Substitutions in a nanobody against a sigma-70 region 4 protein

An arginine on a helix marks this binding site, with a tyrosine and a valine from the starting nanobody resting against it. It belongs to the target, an RNA polymerase sigma-70 region 4 domain-containing protein from Bacillaceae.

Target sequence: MGAISEKERRLESKYPALDNPAGVRMLLGDYHALKERQYAGDYDAVVILVDLATAIERAGLTDRQREALRLVFEDDLSQVDTADMLGVSKQTVNRLVSVGLAKVARVFESWARQGEGYSLDVNETEGERQNDEIH

Starting nanobody: EVQLVESGGGLVQPGGSLTLSCAASGFTFSIAYMAWYRQAPGKKRELVAGVTSAGFTNYMDSVKGRFTISRDNAKNSVYLQMNSLRAEDTAVYYCAAVDEDDDDELYWGQGTLVTVSS

Predicted starting complex, target first:
């Protein structure tokens, strides 16, 4: 088993469903582990974190959605503690996170559909690409 | 102007089922987060279920597996199918909407009462 190529495949296959919020939540939940790997010089983690940062930048998050995602996933706060920090209900945090994750997933979906990004290999290849002819 | 009109509330026995409906107008439904909240007497209003514009759902823990939220963008409507109802589900149920691309101010319906009692 080729160590480099198999490890790269396993690493990218760990995040196979970034086109939905559950997959994005999994990636964001690994944020700190990825940062430690980046610090250790792991190029695969660097690529993943750059793609994640770009997807977040392009997701069109409101300020509150962005802050909720940062507090929950980057600062590792519970939804209750995040609610206290933001001065809102826990249910509001749940909504902000749910919508925010869906917006980020939409960016990854767009990249996969247009052949951009690293998630284009979803194990089904034939005729999957669909262009937005509007632009 | 934004209008959310709930219907389908009523009296139902424990273990029964009920479907709530919410008809929406006055905003772009297809880009909105839609949700059901409920408020029991003496309690704070709480999120029951939500659905994003892309169709992804979320539920409070106590209703998972019993309640199903769905949306029909062609009819500007959102639904809550409630199964295996319990006395603790008794509340006023509110339809809520927020534009996912604006400030997160929710619009509220007037509510529909659900009573679960023998």

Numbering runs sequentially along each chain, without an antibody scheme, making that arginine R95. Every structure and outcome here comes from computation rather than measurement. Each candidate is built from and compared with the working design, the best so far.

Checked in silico, F56V looks like a downgrade. In the binder's CDR2 loop, F56 lies against target N20 and P21, whereas the valine candidate has no reliable placement. Aromatic rings pack well on proline, and a short branched side chain may not reach it.

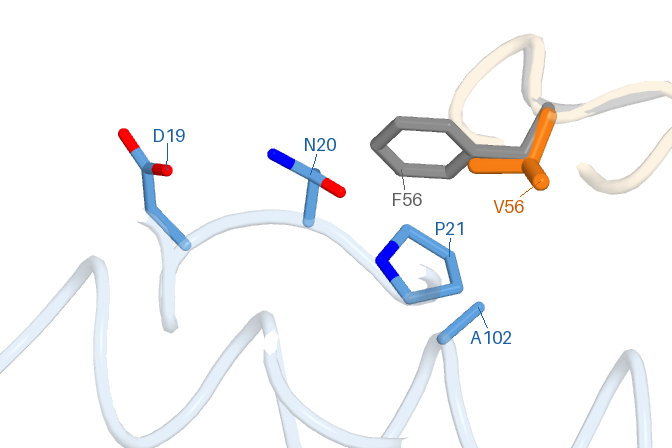
F56V overlaid on the earlier pose, with the old side chain gray, the new one orange, and target D19, N20, P21 and A102 blue. Dashes in these pictures mark polar contacts in a single prediction; the text counts only contacts that most of the models share.

Candidate F56Y gives about the same predicted affinity, so F56 stays. Tyrosine keeps a ring that could cover target N20 and P21, which may explain the tie, but its modelled position is too uncertain to confirm this.

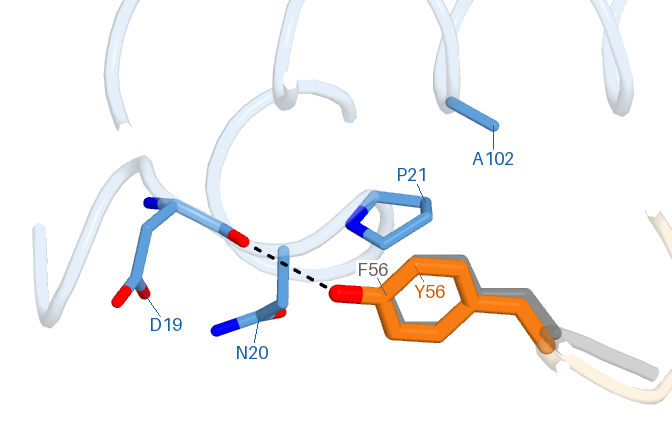
F56Y beside target D19, N20, P21 and A102.

Modelled on the target, T52V is a probable improvement and joins the working design. This CDR2 threonine touches target V99 and A102, while valine touches S98 and V99. Exchanging a hydroxyl for a methyl preserves the branched shape and plausibly suits this largely nonpolar patch of helix.

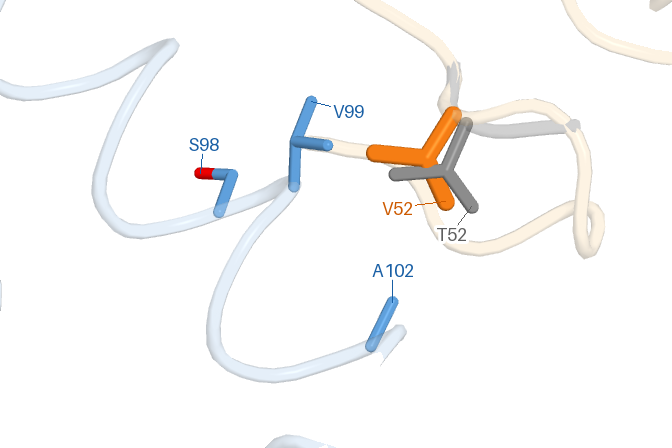
T52V with target S98, V99 and A102.

The short version for D103A is much worse predicted binding. In the working design, this CDR3 aspartate forms a salt bridge with target R95, makes a backbone hydrogen bond with R64 and rests on L96. Alanine cannot supply the charge, and no dependable complex emerges.

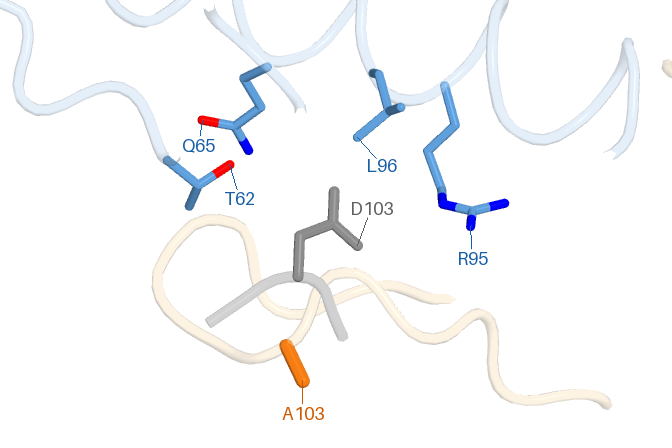
D103A with target T62, Q65, R95 and L96.

By computation, F56L looks like a step down. Leucine is hydrophobic and longer than valine, yet it too leaves the binder's placement unsettled. Target N20 and P21 seem to prefer a flat ring to an aliphatic side chain.

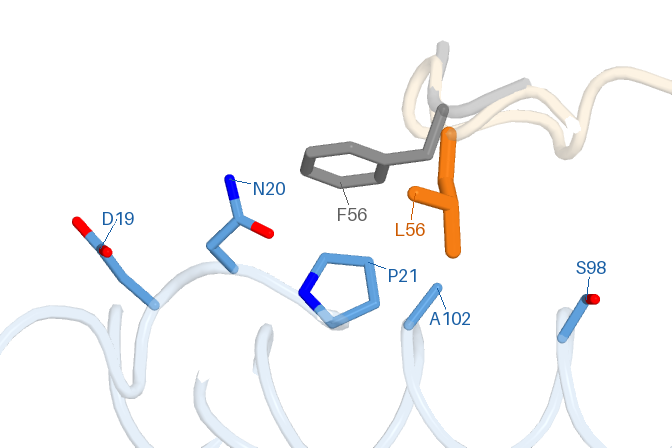
F56L overlaid on the earlier pose, near target D19, N20, P21, S98 and A102.

Candidate L106R brings a loss in predicted affinity. The CDR3 leucine only grazes target R95; arginine hydrogen-bonds to target T92 but puts a positive charge beside R95. Binder V52 gains contact with target A102, while binder D103 loses its backbone bond with R64. Repulsion and that lost bond probably outweigh the gains.

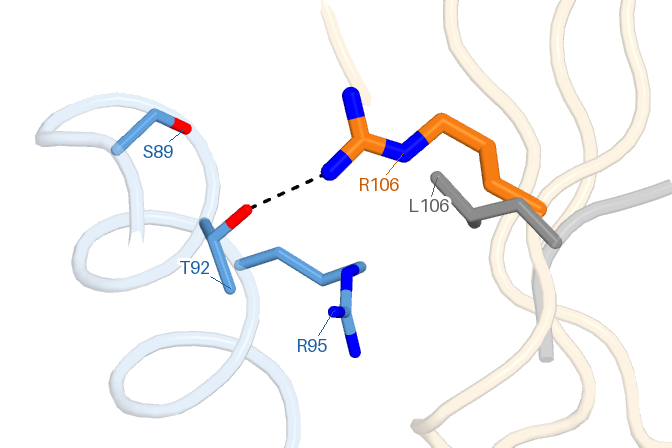
L106R with target S89, T92 and R95.

On the target, D101R is predicted to be a large impairment. The binder's CDR3 aspartate pairs with target K103, and the arginine candidate cannot be placed with confidence. Reversing the charge presumably turns an attraction into a repulsion.

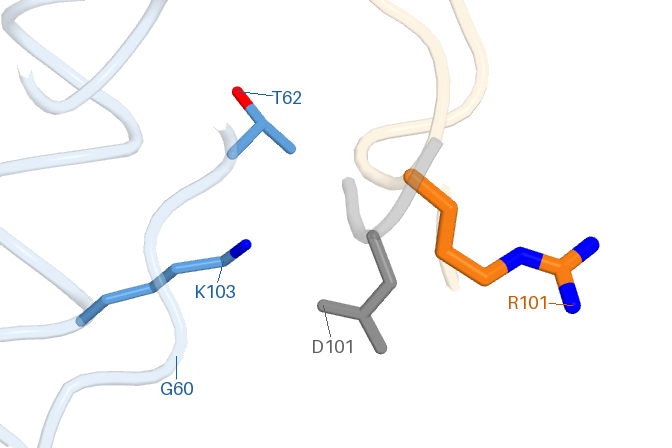
D101R with target G60, T62 and K103.

In short, V52N is expected to bind far worse. The valine's packing against target S98 and V99 gives way to an uncertain arrangement. With valine ahead of threonine and asparagine well behind valine, this position appears to favor a nonpolar, branched side chain.

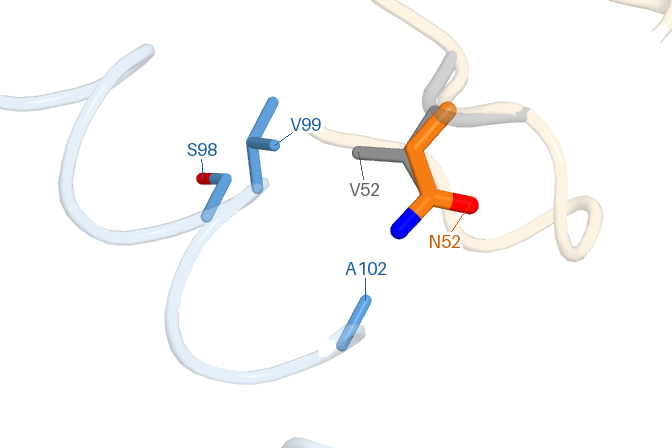
V52N overlaid on the earlier pose, near target S98, V99 and A102.

Checked computationally, D103Y looks like a severe downgrade. Tyrosine puts a bulky neutral ring where aspartate meets target R64, R95 and L96, and no trustworthy pose results. Crowding is possible, but small alanine also fares badly, so lost charge is the simpler inference.

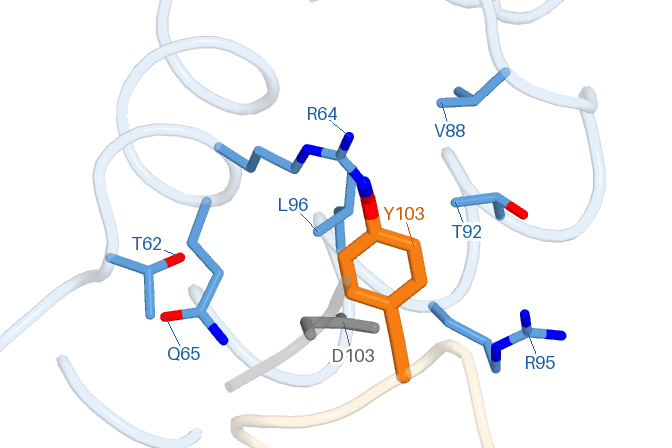
D103Y among target T62, R64, Q65, V88, T92, R95 and L96.

Candidate D103S shows a large loss in predicted affinity. Serine is small and can hydrogen-bond, but it cannot replace the salt bridge to target R95, and the binder's position is again unresolved. Polarity alone seems insufficient here.

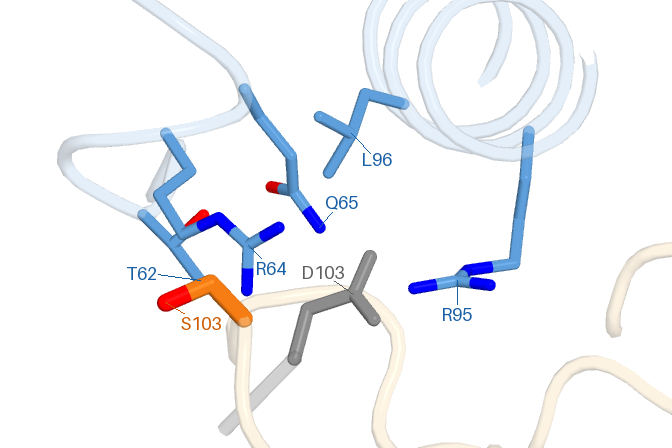
D103S overlaid on the earlier pose, near target T62, R64, Q65, R95 and L96.

Modelled against the target, D103L is a probable major impairment. Leucine branches much as aspartate does and might in principle pack against target L96, yet it yields no convincing complex. Small, aromatic, polar and aliphatic replacements all fall far short, pointing to the carboxylate they lack.

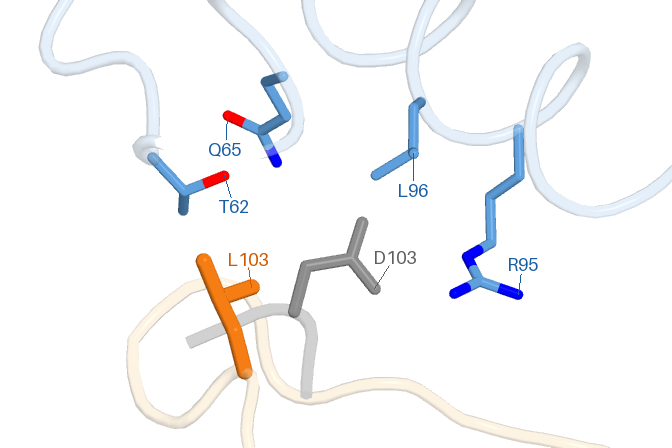
D103L overlaid on the earlier pose, near target T62, Q65, R95 and L96.

For Y33R, the prediction is much weaker binding. The binder's CDR1 tyrosine lies across target R95 and V99, while arginine leaves the docking in doubt. Losing the ring and adding positive charge near R95 could both hurt, and this candidate cannot separate the two.

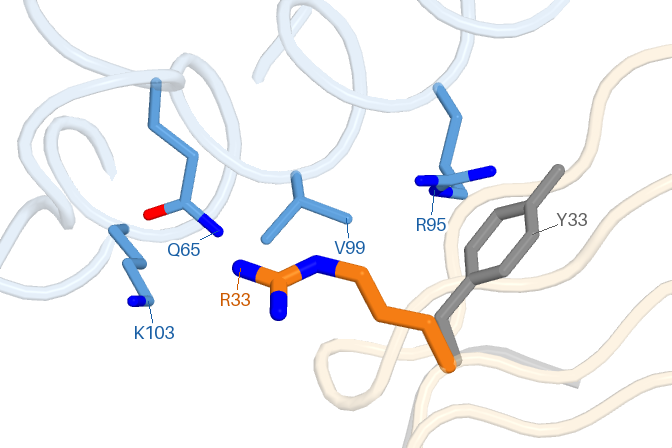
Y33R overlaid on the earlier pose, near target Q65, R95, V99 and K103.

In silico, E100A looks like a steep downgrade. This CDR3 glutamate makes backbone hydrogen bonds with target Q65 and K103 and leans on V99. Alanine has the same backbone but gives no settled pose, suggesting that the side chain's reach or charge matters too.

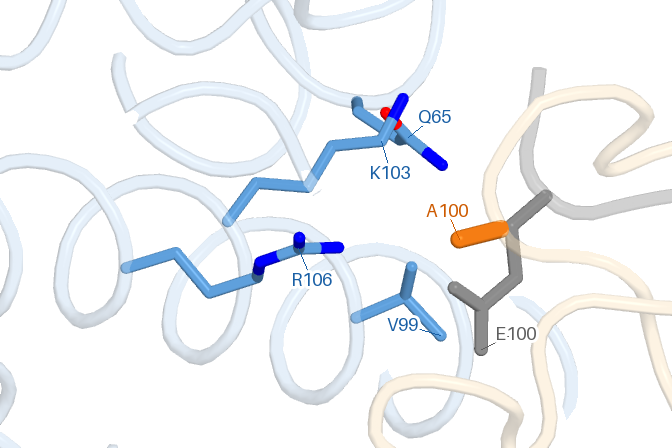
E100A with target Q65, V99, K103 and R106.

Candidate L106E brings a large gain in predicted affinity and is carried forward alongside T52V. A glancing contact with target R95 becomes a salt bridge, although binder D103 stops touching target L96. Since arginine at the same position does worse than leucine, the sign of the charge is the likely explanation.

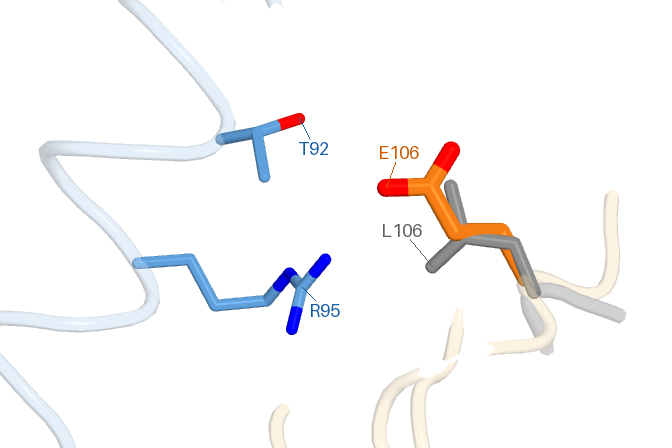
L106E with target T92 and R95.

On the target, E100L is computed to be a serious impairment. Leucine offers nonpolar surface for target V99, but glutamate's contacts with Q65, V99 and K103 give way to an unreliable placement. Hydrophobic bulk apparently cannot stand in for the acid.

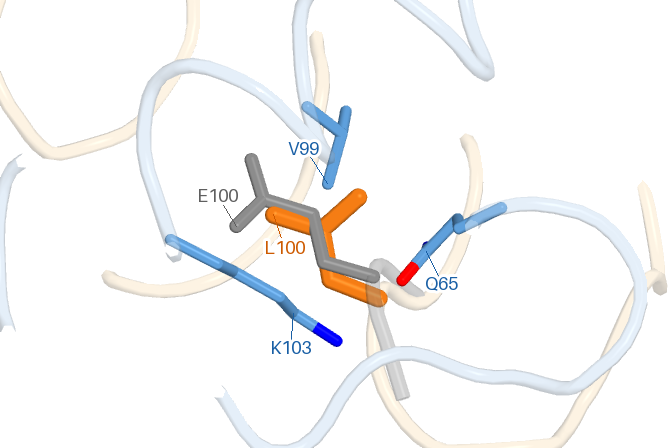
E100L overlaid on the earlier pose, near target Q65, V99 and K103.

The short version for T57P is better predicted binding, and the working design takes it on. Neither residue at this CDR2 position steadily touches the target. Elsewhere, binder V52 picks up target A102, and binder D103 gains a backbone hydrogen bond with R95 and regains L96, while binder N58 loses a hydrogen bond to target S98. Proline restricts the backbone and may favor a useful loop shape, though the contacts do not establish the cause.

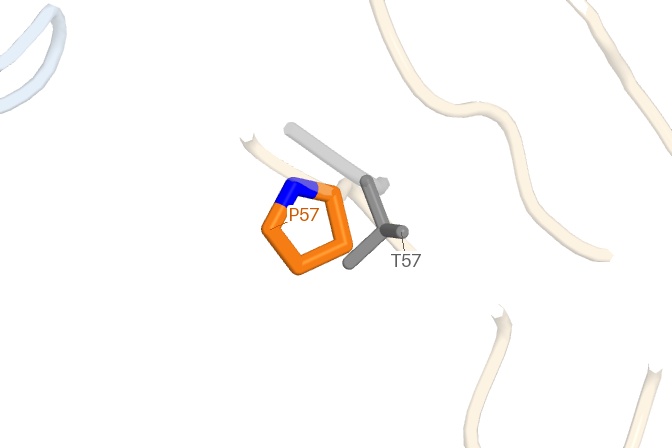
T57P, with no target residue close enough to be drawn.

Checked in silico, E100S looks like a major downgrade. Serine keeps the backbone bonds with target Q65 and K103 but loses the V99 contact. The binder shifts, and its F56 leaves target N20 and picks up A22, S98 and L101. Together with alanine and leucine, this suggests that glutamate's combination of length and negative charge is what suits the position.

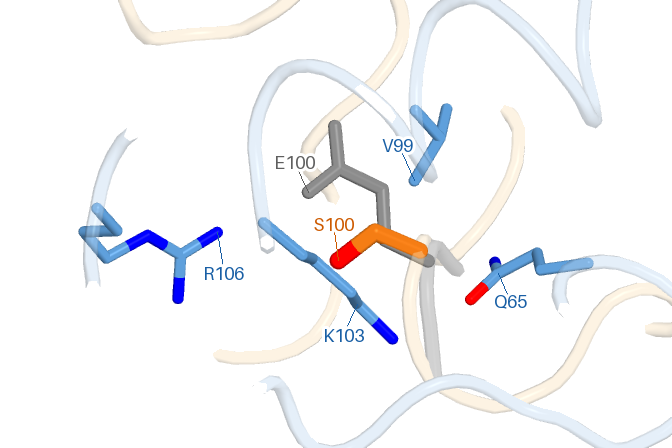
E100S with target Q65, V99, K103 and R106.

The best design overall is T52V/T57P/L106E, which has a confidently modelled interface and is predicted to bind far better than the starting nanobody.

Final sequence: EVQLVESGGGLVQPGGSLTLSCAASGFTFSIAYMAWYRQAPGKKRELVAGVVSAGFPNYMDSVKGRFTISRDNAKNSVYLQMNSLRAEDTAVYYCAAVDEDDDDEEYWGQGTLVTVSS

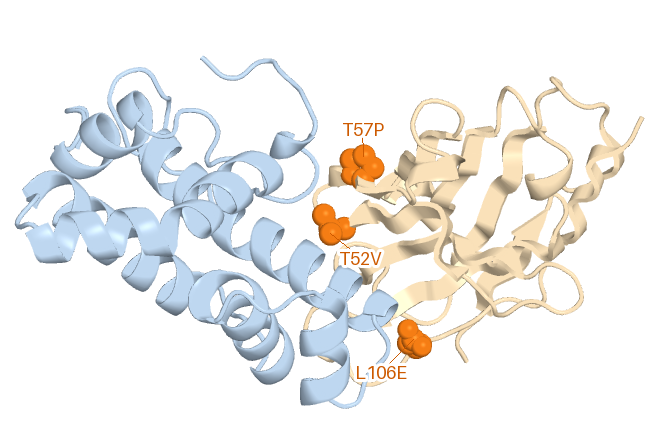
The whole final complex, with the target pale blue, the binder pale orange and the side chains that differ from the start as orange spheres.

The predictions favor an acidic CDR3 facing this target's basic residues. In the final model, binder E100 meets target Q65, V99 and K103, binder D101 pairs with K103, and binder D103 engages T62, R64, Q65, R95 and L96. Binder D104, never substituted, forms a salt bridge with target R64. Glutamate is strongly favored at binder position 106 as well. However, the salt bridges from D103 and E106 to target R95 seen in earlier models are not among the final contacts, so the preference for acids is better supported than any exact pairing.

Around those charges, the predictions favor close packing: binder Y33 over target R95 and V99, a valine at binder position 52 against S98, V99 and A102, and an aromatic ring at binder position 56 against N20 and P21. Proline at 57 appears to help indirectly. Binder L47 and V98 touch target Q91 and R95 respectively, but their preferences are untested. The changes to avoid are positive charge near target R95 or K103, neutral replacements for binder E100 or D103, a polar side chain at 52, and loss of the ring at 56.